Minibinder design against a Chryseobacterium histidine kinase

The site on this Chryseobacterium histidine kinase posed a mixed chemical problem. Its helices presented tyrosine, phenylalanine and leucine side chains, flanked by both acidic and basic residues. A binder had to cover the greasy surface without burying a charge or polar group that had no partner.

Target sequence: MDLTMKEDLQKAKDLIDNEQYELAIDVLNNLNELSSKDYSYKLLFLAYSYYKVEKYDLAIHIADILLQKNSNNEYASQLKYLAYCGLEDYDDALDEIINFLSNNKANLYKVTLEELLLDIKKGLINEENKTCKIKELAVQNNINL

Starting minibinder, 76 residues: MKRFEFARMIAERAKEYLKESSSNEYDFYDALKLIAKESADDDGDFPSISVSQIVFDAVIALALYDDDFFEFFENN

Folding the sequences together gives this model.
């Protein structure tokens, strides 16, 4: 194992802990020849850091790499959802959570489902096909309508 | 307090809540949701930061320092 790469990954974690996301991005982008595990953590922290600096398209791109590696990665799907909301691409945000939960259980997404149900009750989401799907997914995940 | 420090505090409180609960009816994500909602409830709604965002920040805070989280990530 390359101890310099392990130390640089820890440096990026410390930078994120201190909300120095632009510096974390620089460190993360210079990491090379990582194990499969460390590469997944690099991508998670890189996507998160891009999301926090409002570079939403970059965050989405990297989250998609994580989802190609593991389609069950709810953290990557949730980050992609949040980035779409940041772009105000709400149809794409809804498509992401609907597509993910069609094949996966909601854990992290339970909170998002509850928020979406409140938005639906307030009349803020008017796409009938998608609101019906959200209600179905909420019931399947034991969330009261 | 910085927003990420707030998120880390929520994550640690959720871990304590589960540890002290004898009923053990909540999983970790349910505890995160409960604590995040209580901490954001000064306004009654989530006016500038959604509970989803708060919970996600808390999960990332755990990923930085919890070796069990890294093992979970590899297995999922």
């Amino acid at each position: 194992m390359d101890l310099t790469m392990k130390e640089d990954l820890q440096k990026a974690k410390d930078l994120i802990d201190n909300e120095q996301y632009e510096l974390a991005i620089d460190v993360l982008n210079n990491l090379n020849e990582l194990s499969s595990k460390d590469y997944s953590y690099k991508l998670l922290f890189l996507a998160y850091s891009y999301y926090k600096v409002e570079k939403y398209d970059l965050a989405i791109h990297i989250a998609d790499i994580l989802l190609q590696k593991n389609s069950n990665n709810e953290y990557a799907s949730q980050l992609k959802y949040l980035a779409y909301c940041g772009l105000e691409d709400y149809d794409d945000a809804l498509d992401e959570i609907i597509n993910f939960l069609s094949n996966n259980k909601a854990n992290l997404y339970k909170v998002t489902l509850e928020e979406l149900l409140l938005d639906i009750k307030k009349g803020l989401i008017n796409e009938e096909n998608k609101t019906c799907k959200i209600k179905e997914l909420a019931v399947q995940n034991n969330i009261n309508l | 307090m910085k927003r990420f420090e707030f998120a880390r505090m929520i994550a640690e409180r959720a871990k304590e809540y589960l540890k002290e609960s004898s009923s053990n009816e909540y999983d970790f994500y349910d505890a995160l949701k409960l604590i995040a909602k209580e901490s954001a409830d000064d306004d009654g709604d989530f006016p500038s930061i959604s509970v989803s965002q708060i919970v996600f920040d808390a999960v990332i805070a755990l990923a930085l320092y919890d070796d069990d989280f890294f093992e979970f990530f590899e297995n999922n």

Everything said here about binding comes from computed structures and outcomes, with nothing measured. Each design was made by substituting binder residues in the best design so far and was compared with it. Substitutions were carried forward only where stated.

1. Lys2→Thr and Gln53→Glu made the modelled interaction stronger. Binder Lys2 had rested against target Glu19, whereas threonine hydrogen-bonded to it. Glu53 kept the glutamine's hydrogen bond to target Tyr51, and binder Val55 and Val59 gained contacts with target Val111 and Leu108, respectively. The new hydrogen bond may have helped, though neither substitution was tested alone. Both were carried forward.

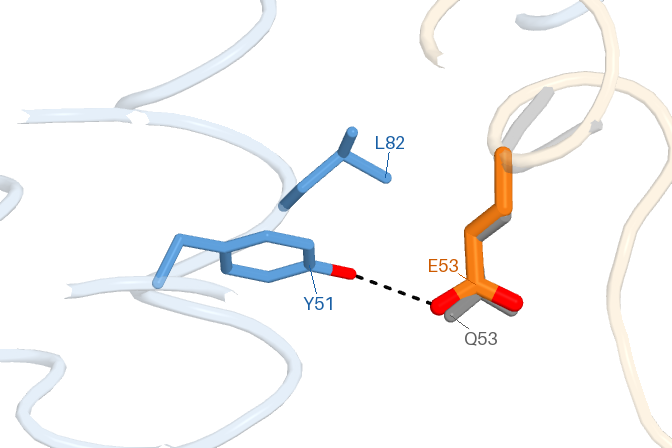
Gln53→Glu beside target Tyr51 and Leu82, with the old side chain gray, the new one orange and target residues blue. Throughout, dashed lines are the polar contacts of just the one model drawn; the text follows the consensus of the predictions, so the two can differ.

2. Ser52→Glu, Phe56→Glu and Asp57→Glu left the modelled interaction far weaker, and the binder could not be placed reliably. Ser52 had hydrogen-bonded to target Thr112 and Glu115, Phe56 had nestled among target Tyr48, Tyr75, Gln78, Leu79, Leu82 and Leu108, and Asp57 had engaged target Tyr48 and Lys52. Placing carboxylates beside an acid and in a largely hydrophobic pocket was probably costly.

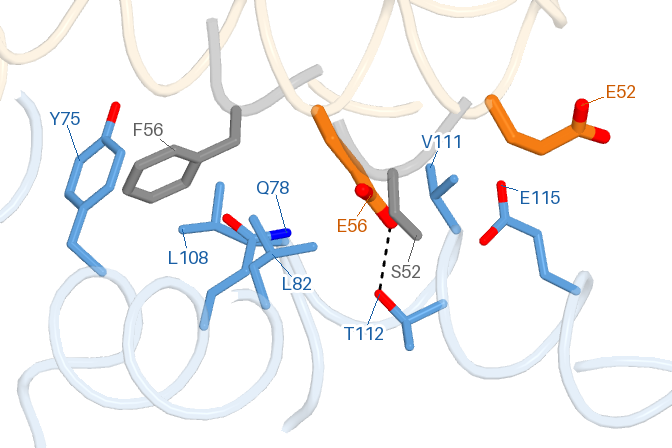
Phe56→Glu and Ser52→Glu with target Tyr75, Gln78, Leu82, Thr112 and Glu115.

3. With Asn75→Pro, the modelled interaction was essentially unchanged. Neither residue made a lasting contact with the target from this binder loop, so there was apparently little to gain or lose.

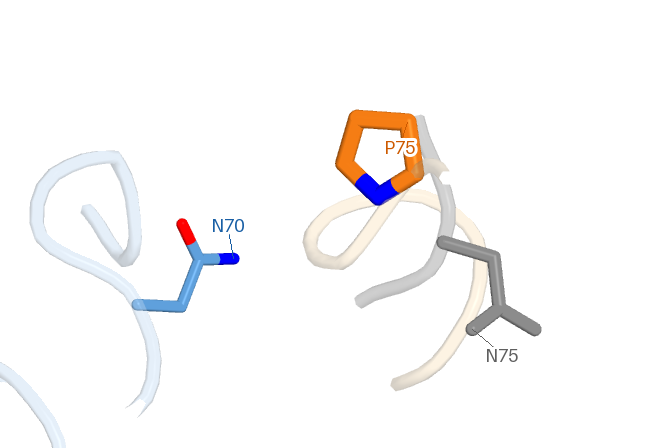
Asn75→Pro near target Asn70.

4. Ser52→Arg, Ile60→Tyr and Asp67→Tyr greatly weakened the modelled interaction. Arg52 formed a salt bridge with target Glu115 but gave up the serine's hydrogen bonds. Tyr60 touched more of the target than isoleucine had, while Tyr67 lost the aspartate's links to target Lys13 and Tyr41. Binder Phe4 also came away from target Glu19 and Tyr48, suggesting that the added bulk disturbed the overall fit.

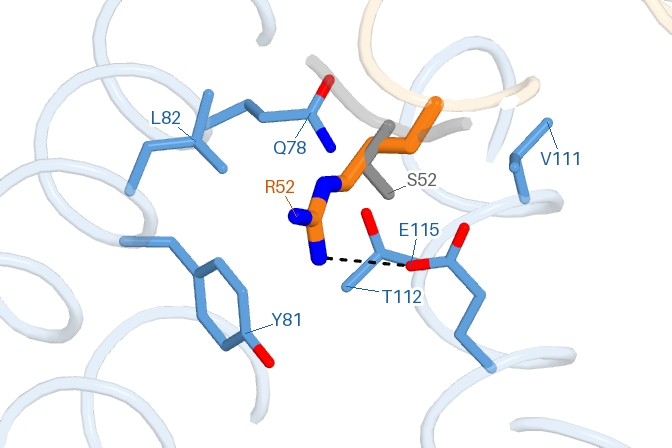
Ser52→Arg with target Gln78, Leu82, Thr112 and Glu115.

5. After Leu64→Phe and Phe70→Gly, the modelled interaction was much weaker. Phe64 retained the leucine's contacts with target Lys13, Ile16 and Phe45, but not Asp17. Binder Phe70 had covered target Tyr41, Leu44 and Tyr75, whereas glycine only grazed Tyr41. Binder Thr2 and Phe4 also let go of target Glu19. Glycine removes hydrophobic surface and tends to destabilize helices, and either effect could have contributed.

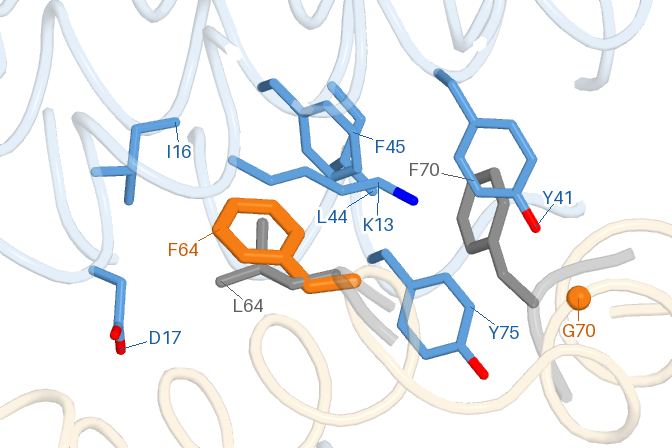
Leu64→Phe and Phe70→Gly with target Lys13, Ile16, Tyr41, Leu44 and Phe45.

6. Val55→Leu together with Phe70→Leu gave a weaker modelled interaction. Leu55 touched target Val111, as valine had. Leu70 stayed on target Tyr41 but no longer reached Leu44 or Tyr75, and binder Tyr29 and Glu53 lost their hydrogen bonds to the target. As in design 5, a smaller residue at position 70 seemed unable to cover what the ring had covered.

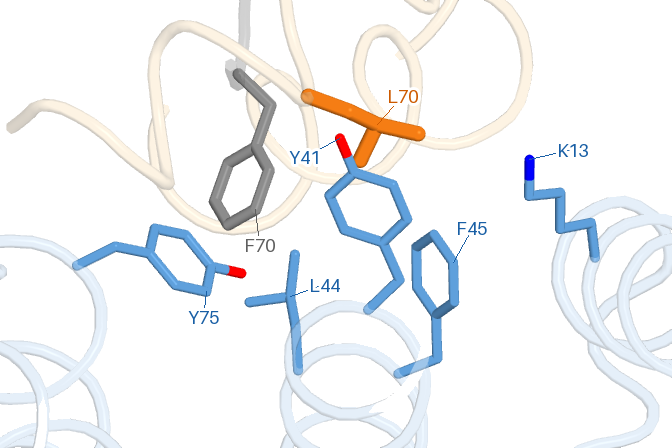
Phe70→Leu with target Tyr41, Leu44 and Tyr75.

7. Asp27→Val, Ser52→Tyr and Leu64→Met weakened the modelled interaction severely, leaving no trustworthy binding arrangement. The original residues had supplied a salt bridge to target Lys110, hydrogen bonds to target Thr112 and Glu115, and packing around target Ile16 and Phe45, respectively. A large residue at position 52 was again a suspect, but the three effects could not be separated.

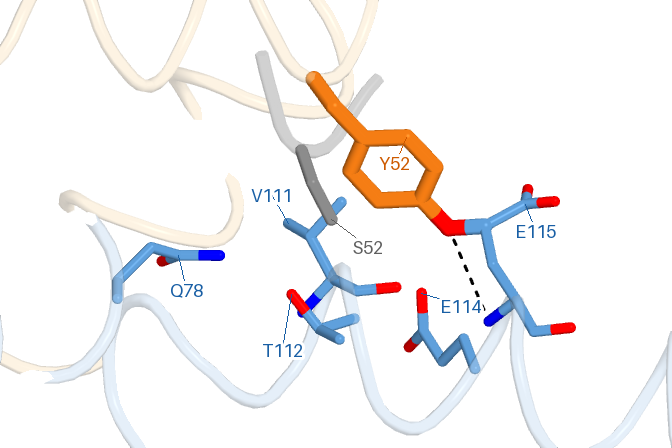
Ser52→Tyr with target Gln78, Val111, Thr112 and Glu115.

8. Phe56→Leu and Tyr65→Ile made little difference to the modelled interaction. Leu56 still met target Tyr48, Leu79 and Leu82, though not Tyr75, Gln78 or Leu108, and Ile65 lost the tyrosine's hydrogen bond to target Asp17. New contacts, including a salt bridge from binder Glu53 to target Lys52, may have compensated. The pocket around binder position 56 appeared to tolerate a smaller hydrophobic residue.

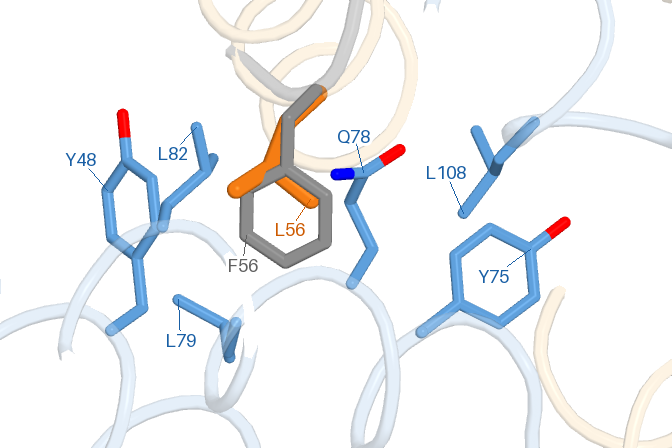
Phe56→Leu with target Tyr48, Tyr75, Leu79 and Leu82.

9. Phe56→Trp, Ile60→Leu and Tyr65→Phe produced a far weaker modelled interaction. Trp56 reached target Tyr51 but left Leu108, and Leu60 added target Tyr75 to the isoleucine's contacts. Phe65, lacking a hydroxyl, lost the hydrogen bond to target Asp17, although design 8 had tolerated that loss. Binder Thr2 and Phe4 detached from target Glu19, perhaps because the larger ring shifted the binder.

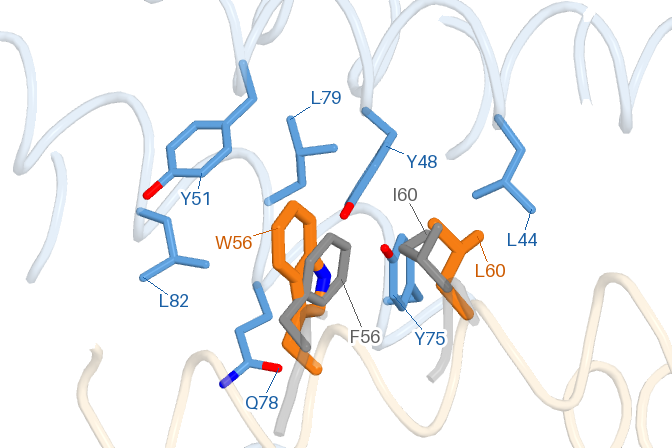
Phe56→Trp and Ile60→Leu with target Leu44, Tyr48, Tyr51, Tyr75 and Leu82.

10. Under Leu64→Lys and Glu71→Asp, the modelled interaction got weaker. Lys64 abandoned the leucine's packing against target Lys13, Ile16, Asp17 and Phe45, making only a backbone hydrogen bond to target Tyr41. Glu71 had merely brushed target Lys37, and aspartate made no persistent contact. The lost hydrophobic packing was the likelier cause.

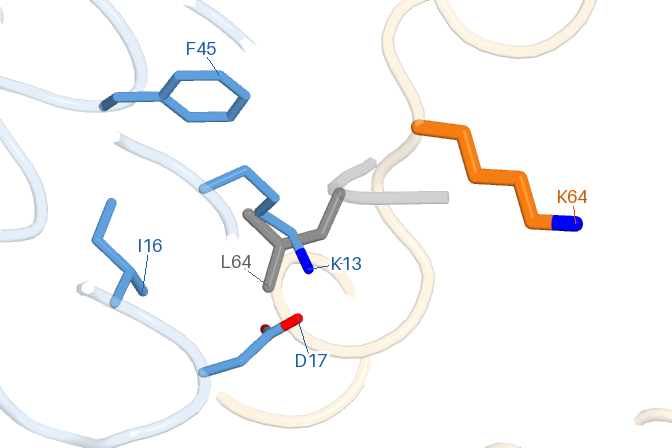
Leu64→Lys with target Lys13, Ile16, Asp17 and Phe45.

11. Ile60→Met alone strengthened the modelled interaction. Isoleucine had touched target Leu44 and Tyr48, and methionine extended this to Phe45 and Tyr75. Its flexible, unbranched chain probably fitted between the rings better than the branched isoleucine and leucine or the bulky tyrosine. Neighboring contacts rearranged, with binder Phe56 exchanging target Leu108 for Tyr51. Met60 was carried forward.

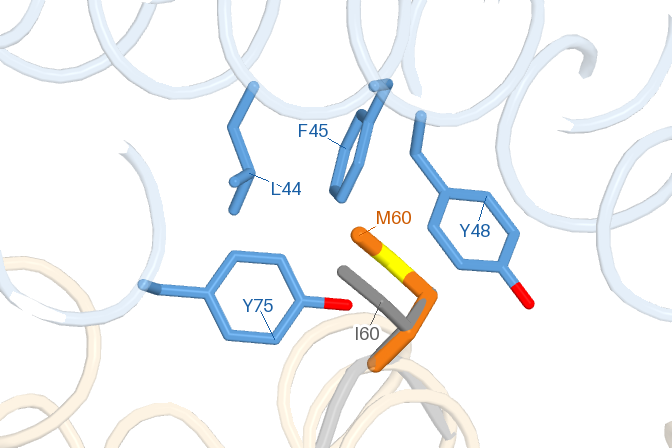
Ile60→Met with target Leu44, Phe45, Tyr48 and Tyr75.

12. Lys33→Glu and Glu74→Met yielded a stronger modelled interaction. Glu74 had only skimmed target Asn70 and Asn73, whereas Met74 made a backbone hydrogen bond to Asn70. Glu33 stayed against target Val111 but replaced a salt bridge to target Glu114 with a close approach of like charges, and binder Ser52 lost its hydrogen bonds to target Thr112. These contacts did not readily explain the gain. Both substitutions were kept.

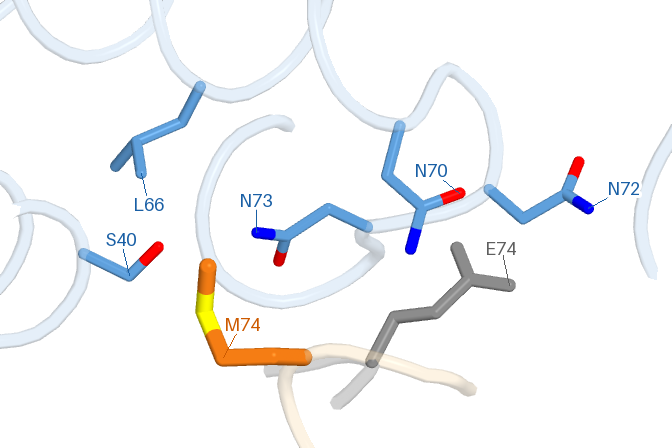
Glu74→Met with target Leu66, Asn70 and Asn73.

13. With Ser22→Pro, Ala63→Ile and Asp67→Glu, the modelled interaction became stronger. Ala63 had hardly reached target Tyr41 and Phe45, while isoleucine packed against target Leu44, plausibly filling spare room. Glu67 preserved a salt bridge to target Lys37 but not the hydrogen bond to Tyr41. Position 22 had no stable target contact before or after, and binder Tyr65 gained a hydrogen bond to target Asp17. All three passed into the best design so far.

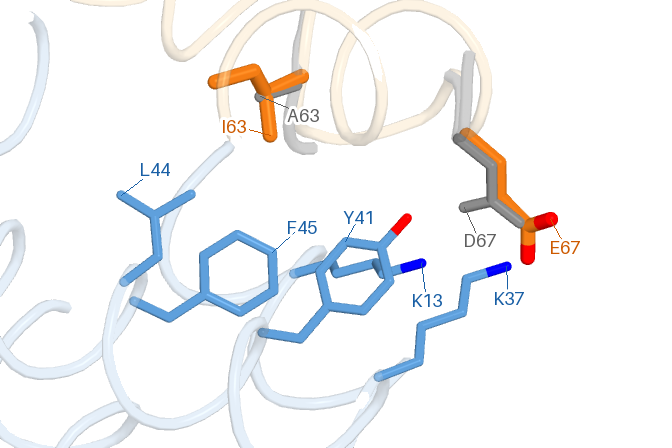
Asp67→Glu and Ala63→Ile with target Lys37, Tyr41, Leu44 and Phe45.

14. Ser50→Thr, Val55→Ile and Asn76→Gln increased the strength of the modelled interaction. Val55 by then only grazed target Leu108, whereas isoleucine lay against target Val111. Thr50, like serine, scarcely touched target Glu115, and Gln76 came lightly against target Asn70 and Asn72. Binder Glu33 replaced Asp30 as the partner of target Lys110, and binder Ser52 regained a hydrogen bond to the backbone of target Thr112. Several small gains may have added up, and all three substitutions were retained.

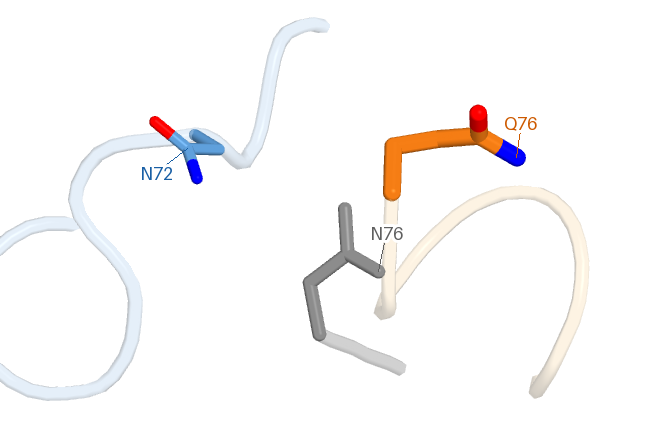
Asn76→Gln near target Asn72, with the old binder laid onto the new pose.

15. Arg3→Leu, Ser52→Thr and Asn75→Pro left the modelled interaction about level. Leu3 removed a positive charge near target Lys52 but lost a backbone hydrogen bond to target Glu19. Thr52 kept the serine's hydrogen bonds and also touched target Gln78. Pro75 settled against target Asn70 and Asn73, while binder Met74 lost its bond to Asn70. Gains and losses may have cancelled.

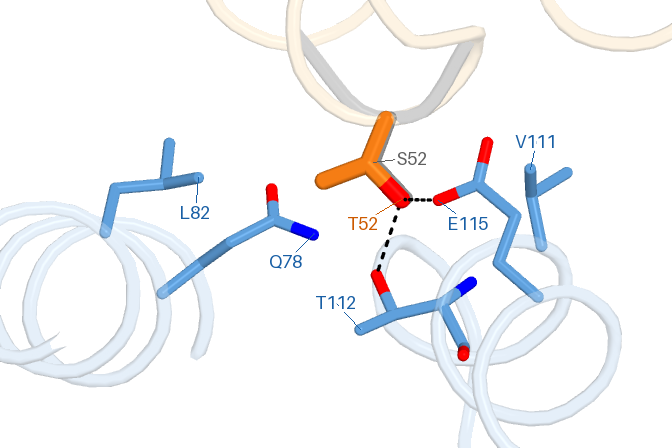
Ser52→Thr with target Gln78, Thr112 and Glu115.

16. Ser52→Thr by itself had no appreciable effect on the modelled interaction. Threonine preserved the hydrogen bonds to target Thr112 and Glu115, and its added contact with target Gln78 brought no evident benefit. Set beside the glutamate, arginine and tyrosine designs, this suggested that the position suited a small side chain with a hydroxyl.

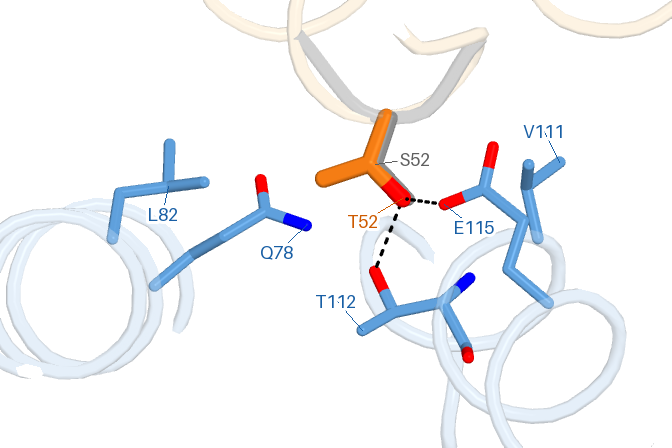
Ser52→Thr with target Gln78, Val111, Thr112 and Glu115.

17. Leu64→Phe, Tyr65→Trp and Glu71→Leu resulted in a weaker modelled interaction. Phe64 again lost contact with target Asp17. Trp65 leaned on target Lys13 without the tyrosine's hydrogen bonds to target Asp14 and Asp17, and Leu71 could not maintain the salt bridge that glutamate by then made with target Lys37. Larger rings and fewer polar contacts probably suited this charged edge poorly.

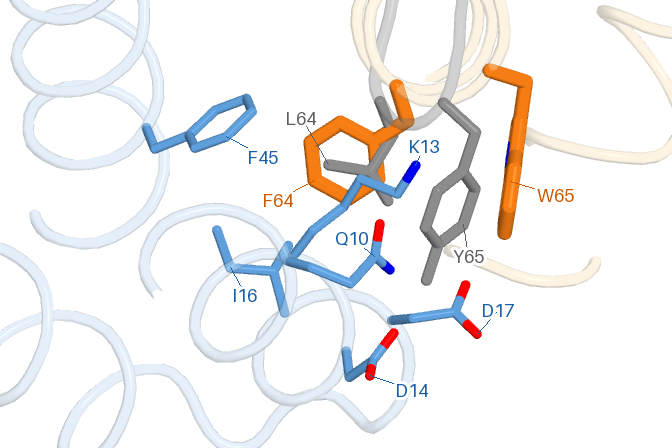
Leu64→Phe and Tyr65→Trp with target Lys13, Asp14, Ile16, Asp17 and Phe45.

18. Ser52→Thr with Glu71→Asp neither strengthened nor weakened the modelled interaction noticeably. Thr52 behaved as before, and Asp71 kept the salt bridge to target Lys37, so charge seemed to matter more than length there. Binder Met74 moved from target Leu66 to Tyr75.

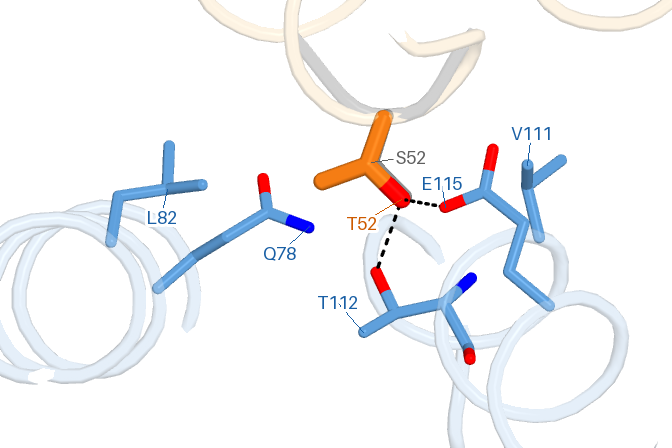
Ser52→Thr with target Gln78, Leu82, Thr112 and Glu115.

Design 14 was the best overall, combining the substitutions of designs 1, 11, 12, 13 and 14. Its interface was predicted with confidence, and its modelled interaction was far stronger than that of the starting binder.

Final sequence: MTRFEFARMIAERAKEYLKESPSNEYDFYDALELIAKESADDDGDFPSITVSEIIFDAVMALILYDEDFFEFFMNQ

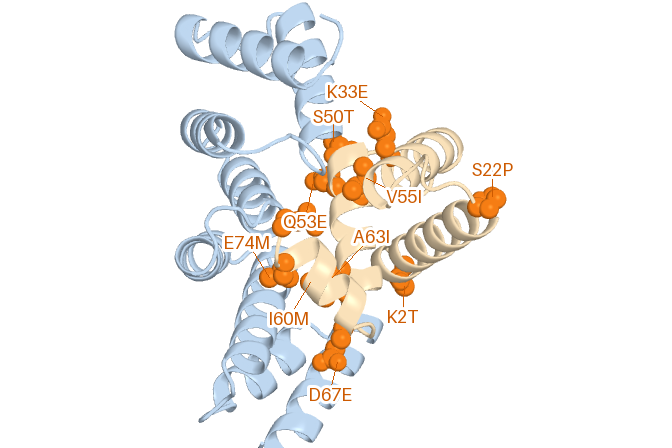
The final complex, with the target pale blue, the binder pale orange and side chains that differ from the start as orange spheres.

The predictions favored a closely fitted hydrophobic face on the binder's third helix. It placed Phe56 among target Tyr48, Tyr75, Leu79 and Leu82, where leucine also seemed tolerable, and Met60 across target Leu44, Phe45, Tyr48 and Tyr75. Methionine at 60 was the only improvement isolated to one substitution. Binder Ile55, Ile63 and Leu64 extended this face toward target Val111, Leu44 and Ile16, respectively, while binder Phe70 covered target Tyr41 and Leu44.

Around that core, the predictions favored serine or threonine at binder position 52, hydrogen-bonding to target Thr112 and Glu115. The best design also held target Glu19 through binder Thr2 and the backbone of Arg3 and Phe4, and target Asp17 through binder Arg8 and Tyr65. Acidic binder residues met the target's lysines: Asp57 paired with Lys52, Glu33 with Lys110, and Glu67 and Glu71 with Lys37.

The predictions disfavored designs with a large or charged residue at binder position 52, glutamate or tryptophan at 56, tyrosine or leucine at 60, any tested replacement of Leu64, or a smaller residue at 70. Each of these came with other substitutions, so they were cautions about combinations and did not establish individual causes.